The target is a bacterial DUF2147 domain-containing protein with the sequence: MTINTFKCLLSFALLGAASCFAQMTPVGTWHTIDDNTGEAKAEIQIVDKGGVLSGRVVKSLRNDPNARKTCDDCKDDRKGQDIIGMEIIRGVKPEPLTEHLWAGGGKILDPENGKDYTVKMVPKEGGKKLQVRGYMGPFYRTQTWLRQP

The starting binder is a nanobody (VHH) with the sequence: QVQLVETGGGLVQPGGSLRLSCTASGFTISKDQMNWVRQAPGKGLEWLSGIDGDEGTGYYADSVKGRFTISRDNAKNTLYLQMNSLQPDDTAVYFCAKHADGDSLLRFSPLDFGYWGQGTQVTVSS

Folding the sequences together gives this model.
């Protein structure tokens, strides 16, 4: 917390602008967007833990009283844990040879089926959007998340 | 009432070309990832190409890279697959496909196609 706040302030001061809120990084608070309706479904917070990104579900933005609340199908330490607060993004690192690409073999969990996917992330539109792509072999699915203040 | 209708299949000689079309209704094609997949006789499903929503960046399986081109016409709500240098191994039923709209909070399943067209037959033979 404190280190991230300090880095943000230093970046702002050194650049002389409010670029900290719209920097080209997956770090920040995001809303996931429904592929068909365009409505926000969840709030995700991504933080930098020593050069490795971690992401967790902060809250659901859906009002569904029948929504699954725990990851019953998870295979690891997350089995049976609450989906709200769960770390769903692990091991994501910047690619050293590709500007603005975060991957590094990192994973994103679908907490409703317990499956992990290799993930790549690319900030877009000056950091206002995050392209999030999950892979299973050559097959992929892409979502665009929207940065929150 | 999402509907997808493929057209443009047919019989071609090896080395020939075809352009497949997929007319969509019930949703806006440019807002979501769209895909082309095929199923050859007696084989499983093979993903060929996808196009991202909004930006329209196309992606390809290695088996078709350089020969096939995915594109769309947003005004006609229509997806295309331009297929060049066709070979007998390209003989299959071709489908356009859309991932299922999920009740899920964070569904990322790349193979969870909830909407398919009826398919169009492509036969490559001399």
């Amino acid at each position: 917390m404190t280190i991230n706040t300090f880095k943000c302030l230093l970046s702002f001061a050194l650049l002389g602008a409010a670029s900290c809120f719209a920097q080209m990084t997956p770090v920040g608070t995001w809303h996931t967007i429904d592929d068909n309706t365009g409505e926000a479904k969840a709030e995700i917070q991504i933080v930098d833990k020593g050069g490795v990104l971690s992401g967790r579900v902060v809250k659901s933005l859906r009002n569904d009283p029948n929504a699954r609340k725990t990851c019953d199908d998870c295979k690891d330490d997350r089995k049976g844990q609450d989906i709200i607060g769960m770390e769903i993004i692990r091991g994501v690192k910047p690619e050293p040879l590709t500007e603005h690409l975060w991957a590094g073999g990192g994973k994103i969990l679908d907490p409703e089926n317990g499956k992990d996917y290799t993930v790549k992330m690319v900030p877009k539109e000056g950091g206002k959007k995050l392209q999030v792509r999950g892979y299973m072999g050559p097959f992929y699915r892409t979502q665009t998340w929207l940065r929150q203040p | 009432q999402v509907q997808l209708v493929e057209t443009g299949g047919g019989l071609v000689q090896p080395g020939g070309s075809l352009r497949l079309s997929c007319t969509a209704s019930g949703f806006t094609i440019s807002k979501d990832q769209m895909n082309w997949v095929r199923q050859a006789p007696g084989k499983g499903l093979e993903w060929l190409s996808g196009i991202d929503g909004d930006e329209g960046t196309g992606y390809y399986a290695d088996s078709v890279k350089g020969r096939f081109t995915i594109s769309r016409d947003n005004a006609k709500n229509t997806l295309y697959l331009q297929m060049n240098s066709l070979q007998p191994d390209d003989t299959a039923v071709y489908f356009c496909a859309k991932h299922a709209d999920g009740d899920s909070l964070l569904r990322f399943s790349p193979l969870d196609f909830g909407y398919w067209g009826q398919g169009t037959q492509v036969t490559v033979s001399s």

The site consists of target strands and their adjoining loops. The nanobody's CDR3 covers a largely hydrophobic surface that includes target Ile108, Tyr117, Met136 and Phe139, while CDR1, CDR2 and framework Trp47 gather around target Tyr140. Nearby lie the target's Arg141 and its polar Asp34-Asp35-Asn36 loop. Numbering is sequential along each chain and follows no antibody scheme. All structures and outcomes described here are computed, not measured. Each mutant is compared with its parent sequence, the best design up to that point.

Pro110Thr is predicted to destabilize the complex. In the parent, this CDR3 proline rests against target Tyr117, Tyr135, Met136, Phe139 and Tyr140. The mutant cannot be placed reliably on the target, but a polar hydroxyl plausibly suits this aromatic surface less well than a rigid, nonpolar ring.

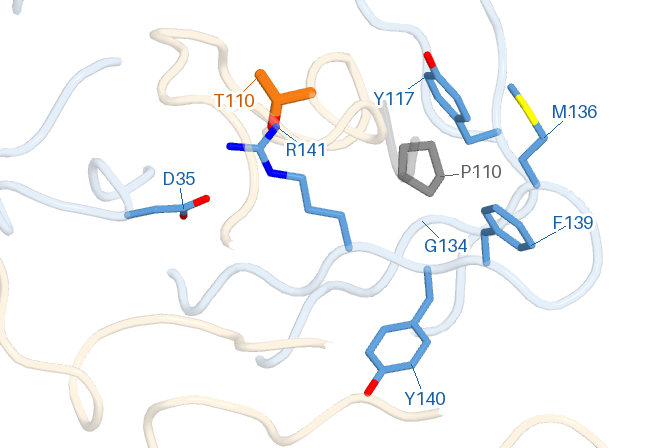
Pro110Thr laid onto the parent's pose, with the old side chain gray, the new one orange and target residues, including Tyr117, Met136 and Phe139, blue. The close-ups each come from a single predicted structure, whose polar contacts are dashed; only those that persist from model to model count as bonds in the text.

Lys31His/Pro110Ile underperforms in silico. Lys31 in CDR1 has no steady target contact, which makes loss of the proline the likelier cause, although the mutant's binding mode is uncertain. If so, hydrophobicity alone is insufficient at position 110.

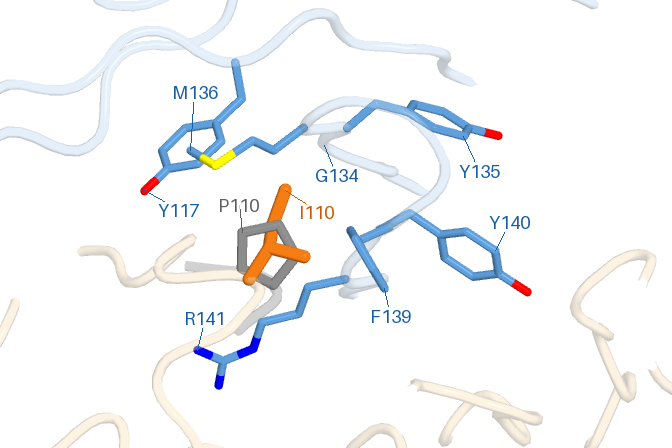
Pro110Ile among target Tyr117, Met136, Phe139 and Tyr140.

Arg107Tyr/Pro110Asn is also predicted to destabilize the complex, so the starting design remains the parent. Binder Arg107 forms a backbone hydrogen bond with target Gln143. The mutant has no dependable model, and the tyrosine's effect cannot be separated from removal of the proline.

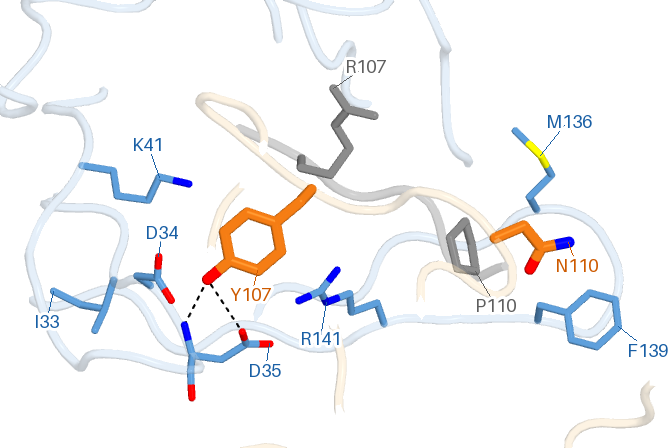
Arg107Tyr/Pro110Asn near target Asp34, Lys41, Phe139 and Arg141.

Gly102Ser/Arg107Gly outperforms the parent sequence by a wide margin in silico and is carried forward. Where Gly102 only grazes target Asp34 and Lys41, Ser102 makes a backbone hydrogen bond with Lys41. Position 107 exchanges its backbone bond to target Gln143 for bonds to Asp110 and Arg141, and binder His99 and Ala100 gain backbone bonds to target Asn36. Glycine may let CDR3 settle more closely, but neither mutation is tested alone.

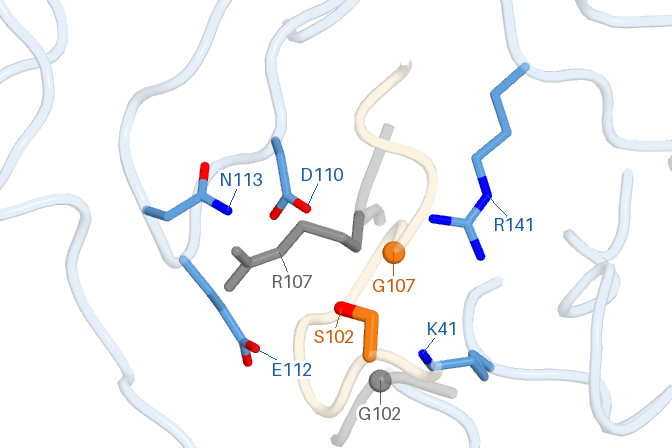
Gly102Ser/Arg107Gly with target Lys41, Asp110 and Arg141.

His99Arg is predicted to destabilize the complex severely. The CDR3 histidine lies against target Arg141 and shares a backbone hydrogen bond with Asn36. No reliable arrangement emerges for the mutant, possibly because it brings a long, positive side chain next to another arginine.

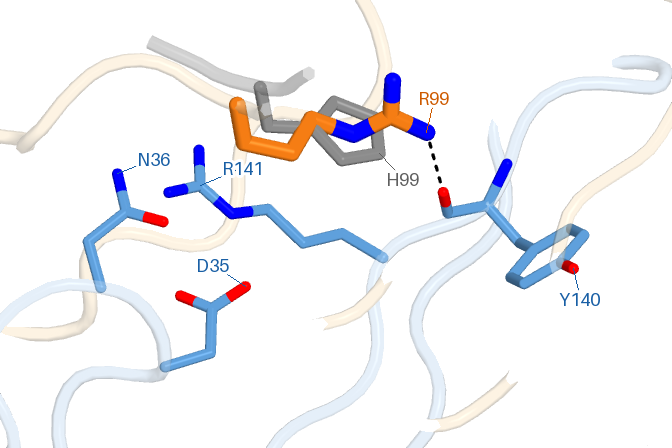
His99Arg beside target Asn36, Tyr140 and Arg141.

Gln33Leu/Gly50Ile/Ser109Glu underperforms in silico. Gln33 in CDR1 hydrogen-bonds to the backbone of target Tyr140 and Thr142, whereas leucine offers only packing. Ile50 in CDR2 meets target Tyr140 as binder Trp47 loses it, and Glu109 gains a salt bridge to target Lys115 and a hydrogen bond to Tyr117. These additions apparently fail to repay the losses.

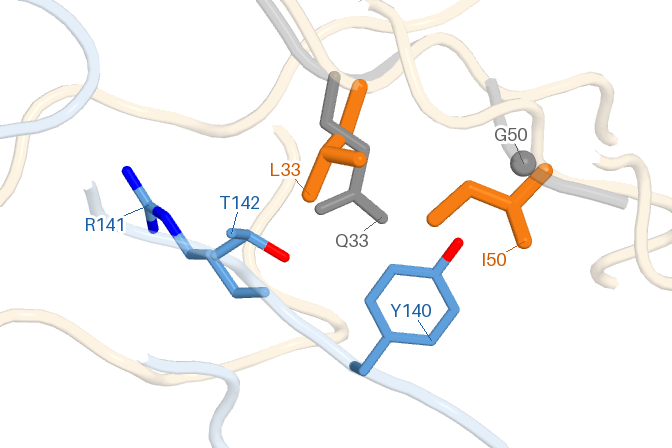
Gln33Leu/Gly50Ile with target Tyr140, Arg141 and Thr142.

Asp32His is predicted to stabilize the complex and joins the parent sequence. The CDR1 aspartate makes only marginal contact with target Asp35 and Asn36, whereas histidine hydrogen-bonds to the Asp35 backbone and leans on Asn36. The benefit probably combines these contacts with removal of a negative charge beside an acidic loop.

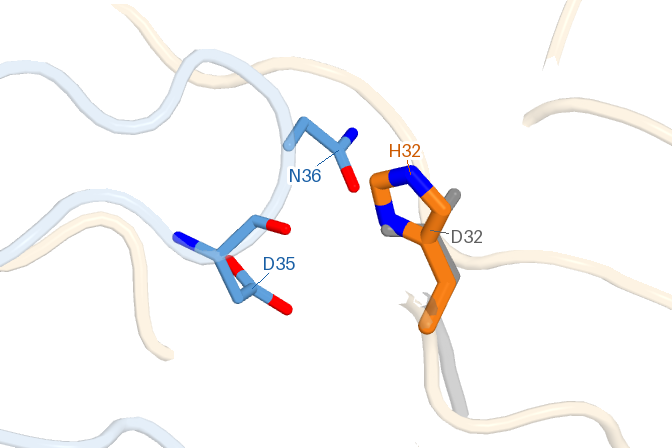
Asp32His beside target Asp35 and Asn36.

The CDR2 mutant Gly50Asn/Tyr59Arg greatly underperforms in silico. Tyr59 hydrogen-bonds to target Arg133 and lies against both Arg133 and Tyr140. Arginine keeps only the Tyr140 contact and may be repelled by Arg133. Asn50 gains a hydrogen bond to target Tyr140, but binder Trp47 again loses that ring, suggesting that a side chain at position 50 crowds the region.

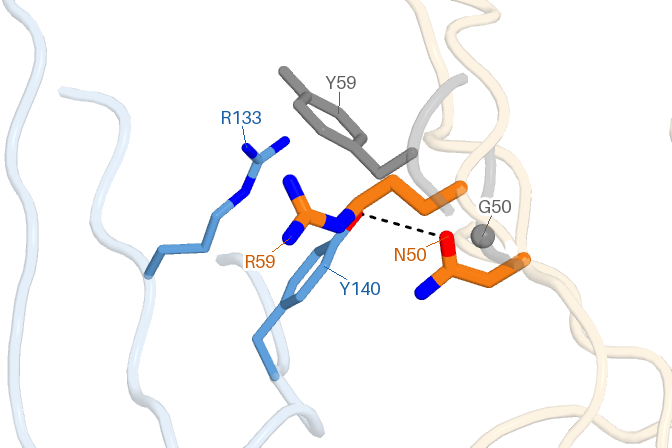
Gly50Asn/Tyr59Arg with target Arg133 and Tyr140.

Gln33Glu leaves predicted stability essentially unchanged and is not retained. Glutamate still rests on target Tyr140 and hydrogen-bonds to Thr142, although the bond to the Tyr140 backbone disappears. A polar side chain of similar shape seems an adequate substitute.

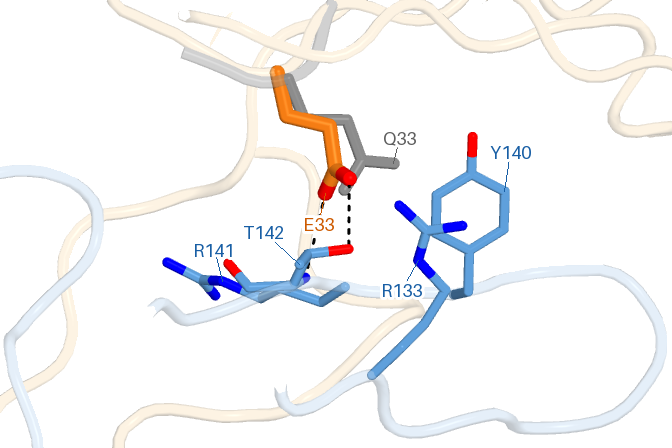
Gln33Glu near target Arg133, Tyr140 and Thr142.

Asp101Glu/Ser109Tyr/Asp112Glu is predicted to destabilize the complex markedly. In CDR3, position 101 trades a hydrogen bond with target Asn36 for simple packing, and Tyr109 touches target Asn113 and Lys115 but lacks serine's backbone bond to Arg141. Binder position 112 has little contact in either form. Backbone bonds from binder His99 and Ser102 also vanish, suggesting a wider disturbance of the loop.

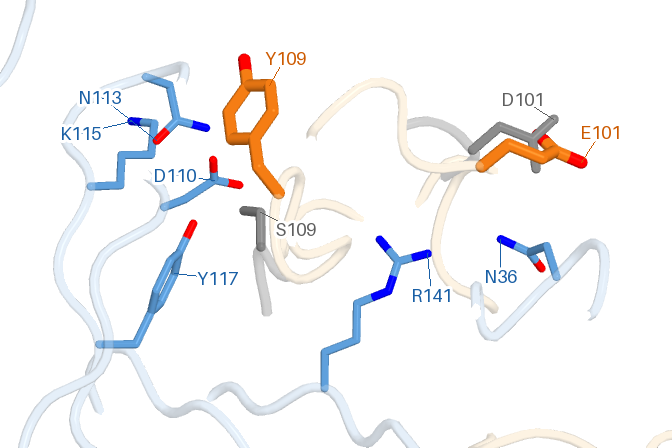
Asp101Glu/Ser109Tyr with target Asn36, Asn113, Lys115 and Arg141.

Gln33Val/His99Trp underperforms heavily in silico. Valine cannot reproduce glutamine's side-chain hydrogen bonds to the target backbone, and tryptophan may be too bulky for histidine's place against target Arg141. Both explanations are tentative, since the mutant yields no trustworthy pose.

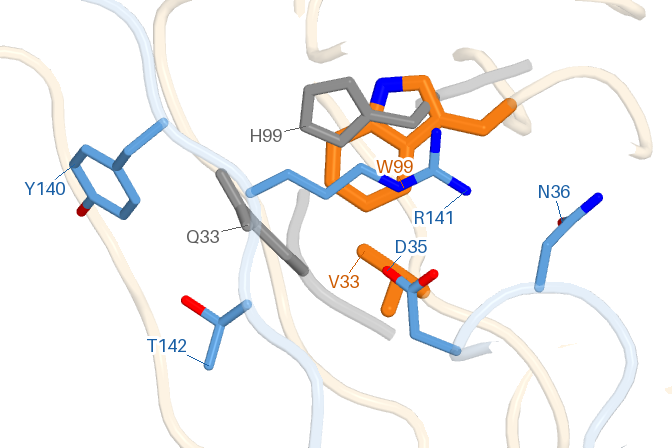
Gln33Val/His99Trp near target Asn36, Tyr140, Arg141 and Thr142.

With Glu55Asp/Gly107Arg, the complex is predicted to be destabilized. The shorter aspartate in CDR2 scarcely reaches target Lys124, the salt-bridge partner of Glu55. Arg107 keeps the backbone bond to target Gln143 that glycine makes in this parent, but places its charge close to target Arg141. Either electrostatic change could be responsible.

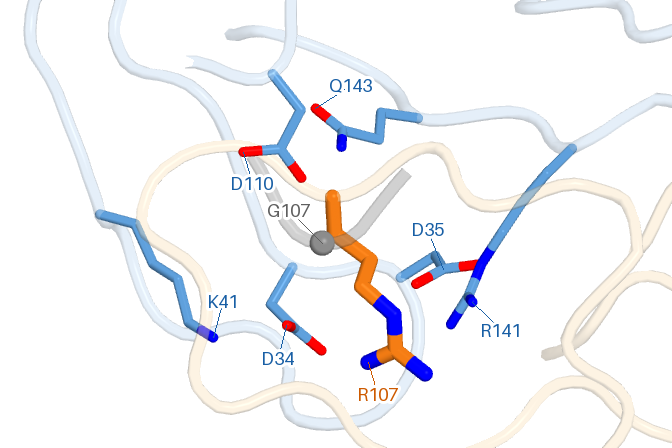
Gly107Arg among target Asp110, Arg141 and Gln143.

Leu105Ile/Phe113Leu performs about as well as the parent in silico and is not carried forward. Ile105 loses target Val57 but preserves leucine's contacts with Ala42, Ser60, Arg62, Pro111 and Glu112. Binder Leu113, like phenylalanine, sits against target Phe139. Both CDR3 positions appear to tolerate these nonpolar exchanges.

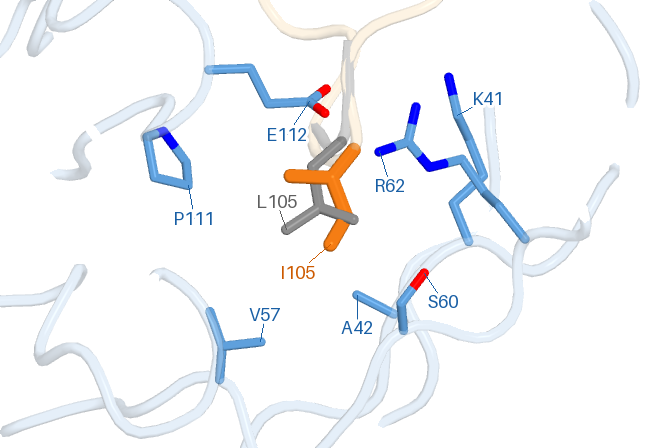
Leu105Ile with target Ala42, Val57, Arg62 and Pro111.

Ser102Met is predicted to destabilize the complex. Methionine lies against target Asp34 and Lys41 but loses the backbone bond to Lys41, and binder Asp103, Ser104 and Ser109 lose backbone bonds to the target as well. A small residue here probably helps the surrounding main chain stay seated.

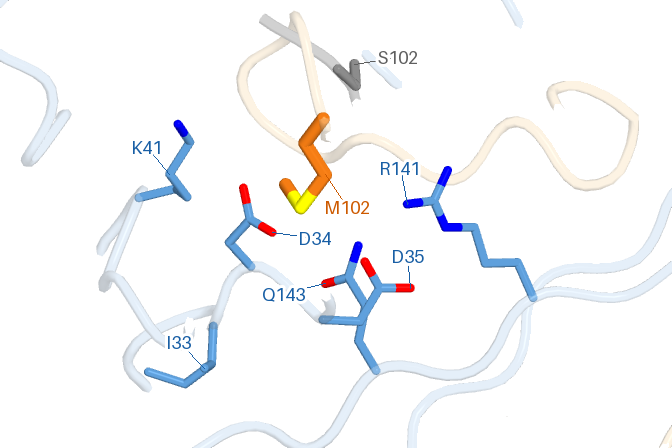
Ser102Met beside target Asp34 and Lys41.

His99Arg, now in a parent carrying His32, again underperforms badly in silico. Histidine's contacts with target Asn36 and Arg141 are as before, and the mutant again cannot be positioned with confidence. The repetition is consistent with a poor fit of size or charge beside Arg141.

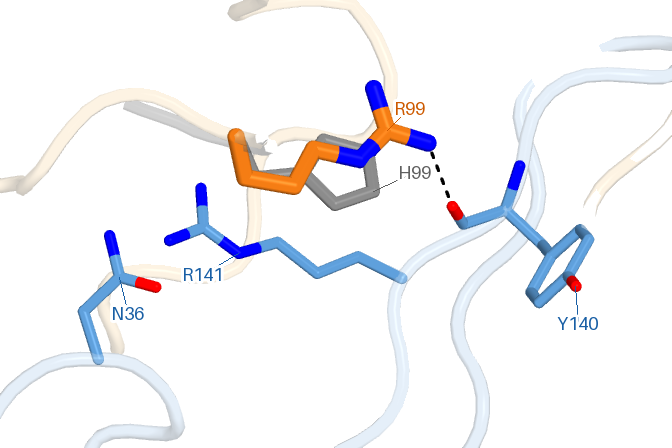
His99Arg with target Asn36, Tyr140 and Arg141.

Phe113Leu alone has no appreciable effect on predicted stability, and the parent is kept. Either side chain contacts target Phe139, so an aromatic ring seems unnecessary at this position.

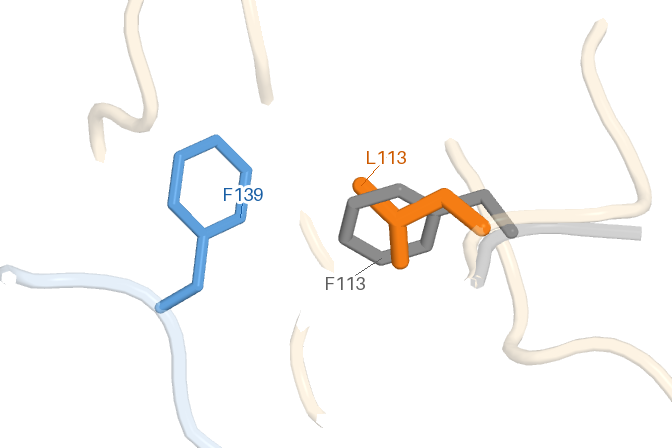
Phe113Leu beside target Phe139.

Pro110Tyr is predicted to destabilize the complex strongly. Proline nestles among target Tyr117, Tyr135, Met136, Phe139, Tyr140 and Arg141, whereas tyrosine merely brushes Arg141. Together with the threonine, isoleucine and asparagine mutants, this suggests that the site depends on proline's compact shape or its restraint of the backbone.

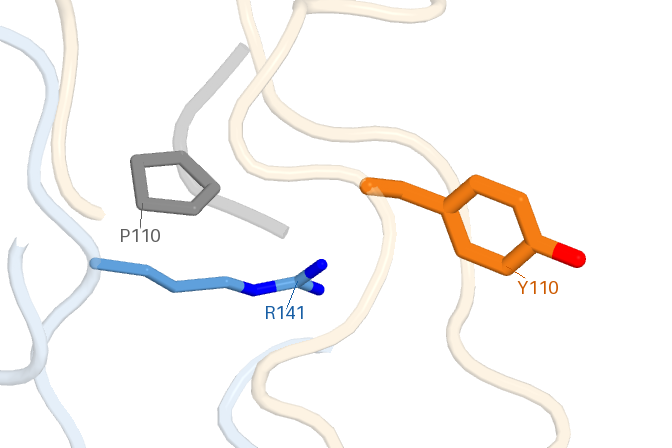
Pro110Tyr near target Arg141, with the parent binder laid onto the mutant's pose.

Leu106Ile/Phe108Met/Ser109Asp outperforms the parent sequence in silico and is adopted. Asp109 keeps serine's backbone bond to target Arg141 while adding a salt bridge to Lys115 and contact with Tyr117. Met108 retains phenylalanine's contacts with target Ile108, Tyr117, Val132 and Gln143, exchanging Arg133 and Gly134 for Arg141. Ile106 stays against target Ile88 and Asp110 but leaves Ile108. The salt bridge is a plausible source of the gain, although it is not isolated, and the earlier mutant containing Glu109 forms one too yet underperforms.

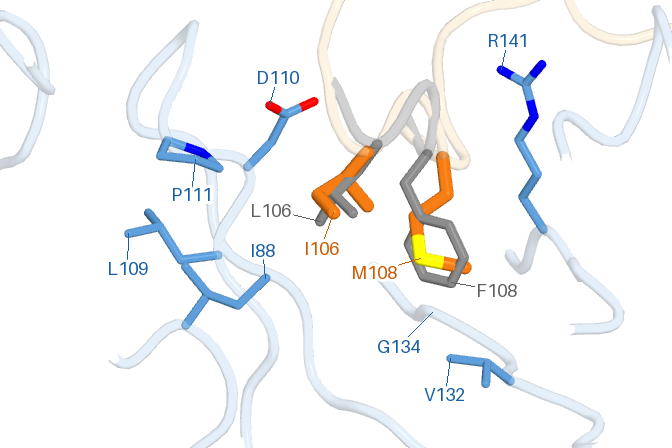
Leu106Ile/Phe108Met among target Ile88, Asp110, Val132 and Arg141.

The best design overall is Asp32His/Gly102Ser/Leu106Ile/Arg107Gly/Phe108Met/Ser109Asp, which far outperforms the start in silico and has a confidently predicted interface. Its sequence is: QVQLVETGGGLVQPGGSLRLSCTASGFTISKHQMNWVRQAPGKGLEWLSGIDGDEGTGYYADSVKGRFTISRDNAKNTLYLQMNSLQPDDTAVYFCAKHADSDSLIGMDPLDFGYWGQGTQVTVSS

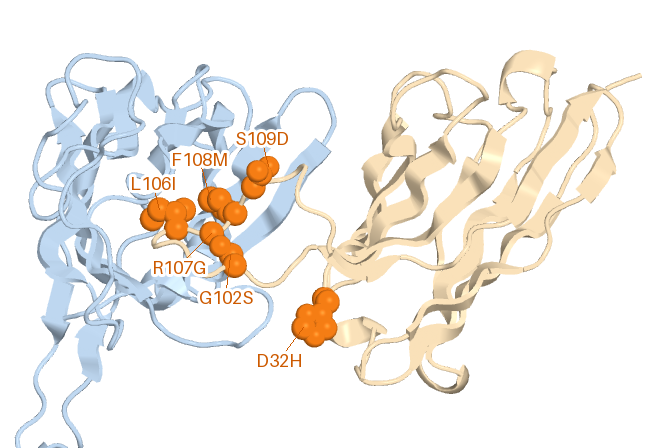
The whole final complex, with the target pale blue, the binder pale orange and side chains that differ from the start as orange spheres.

Against this target, the predictions favor a CDR3 that combines backbone hydrogen bonds to target Asn36, Lys41 and Arg141 with nonpolar packing. The preferred binder has proline at 110, histidine at 99 and the small pair Ser102 and Gly107. Its positions 105, 106, 108 and 113 carry hydrophobic side chains with some latitude in shape, and Asp109 complements target Lys115. Outside CDR3, the models favor histidine over aspartate at 32, glutamine or glutamate at 33, and retention of Trp47, Gly50 and Tyr59 around target Tyr140 and Arg133. They disfavor replacing binder Pro110 and adding bulk at 102. Arginine near the target's own arginines also fares poorly, clearly at binder position 99 and, on the weaker evidence of combined mutations, at 59 and 107.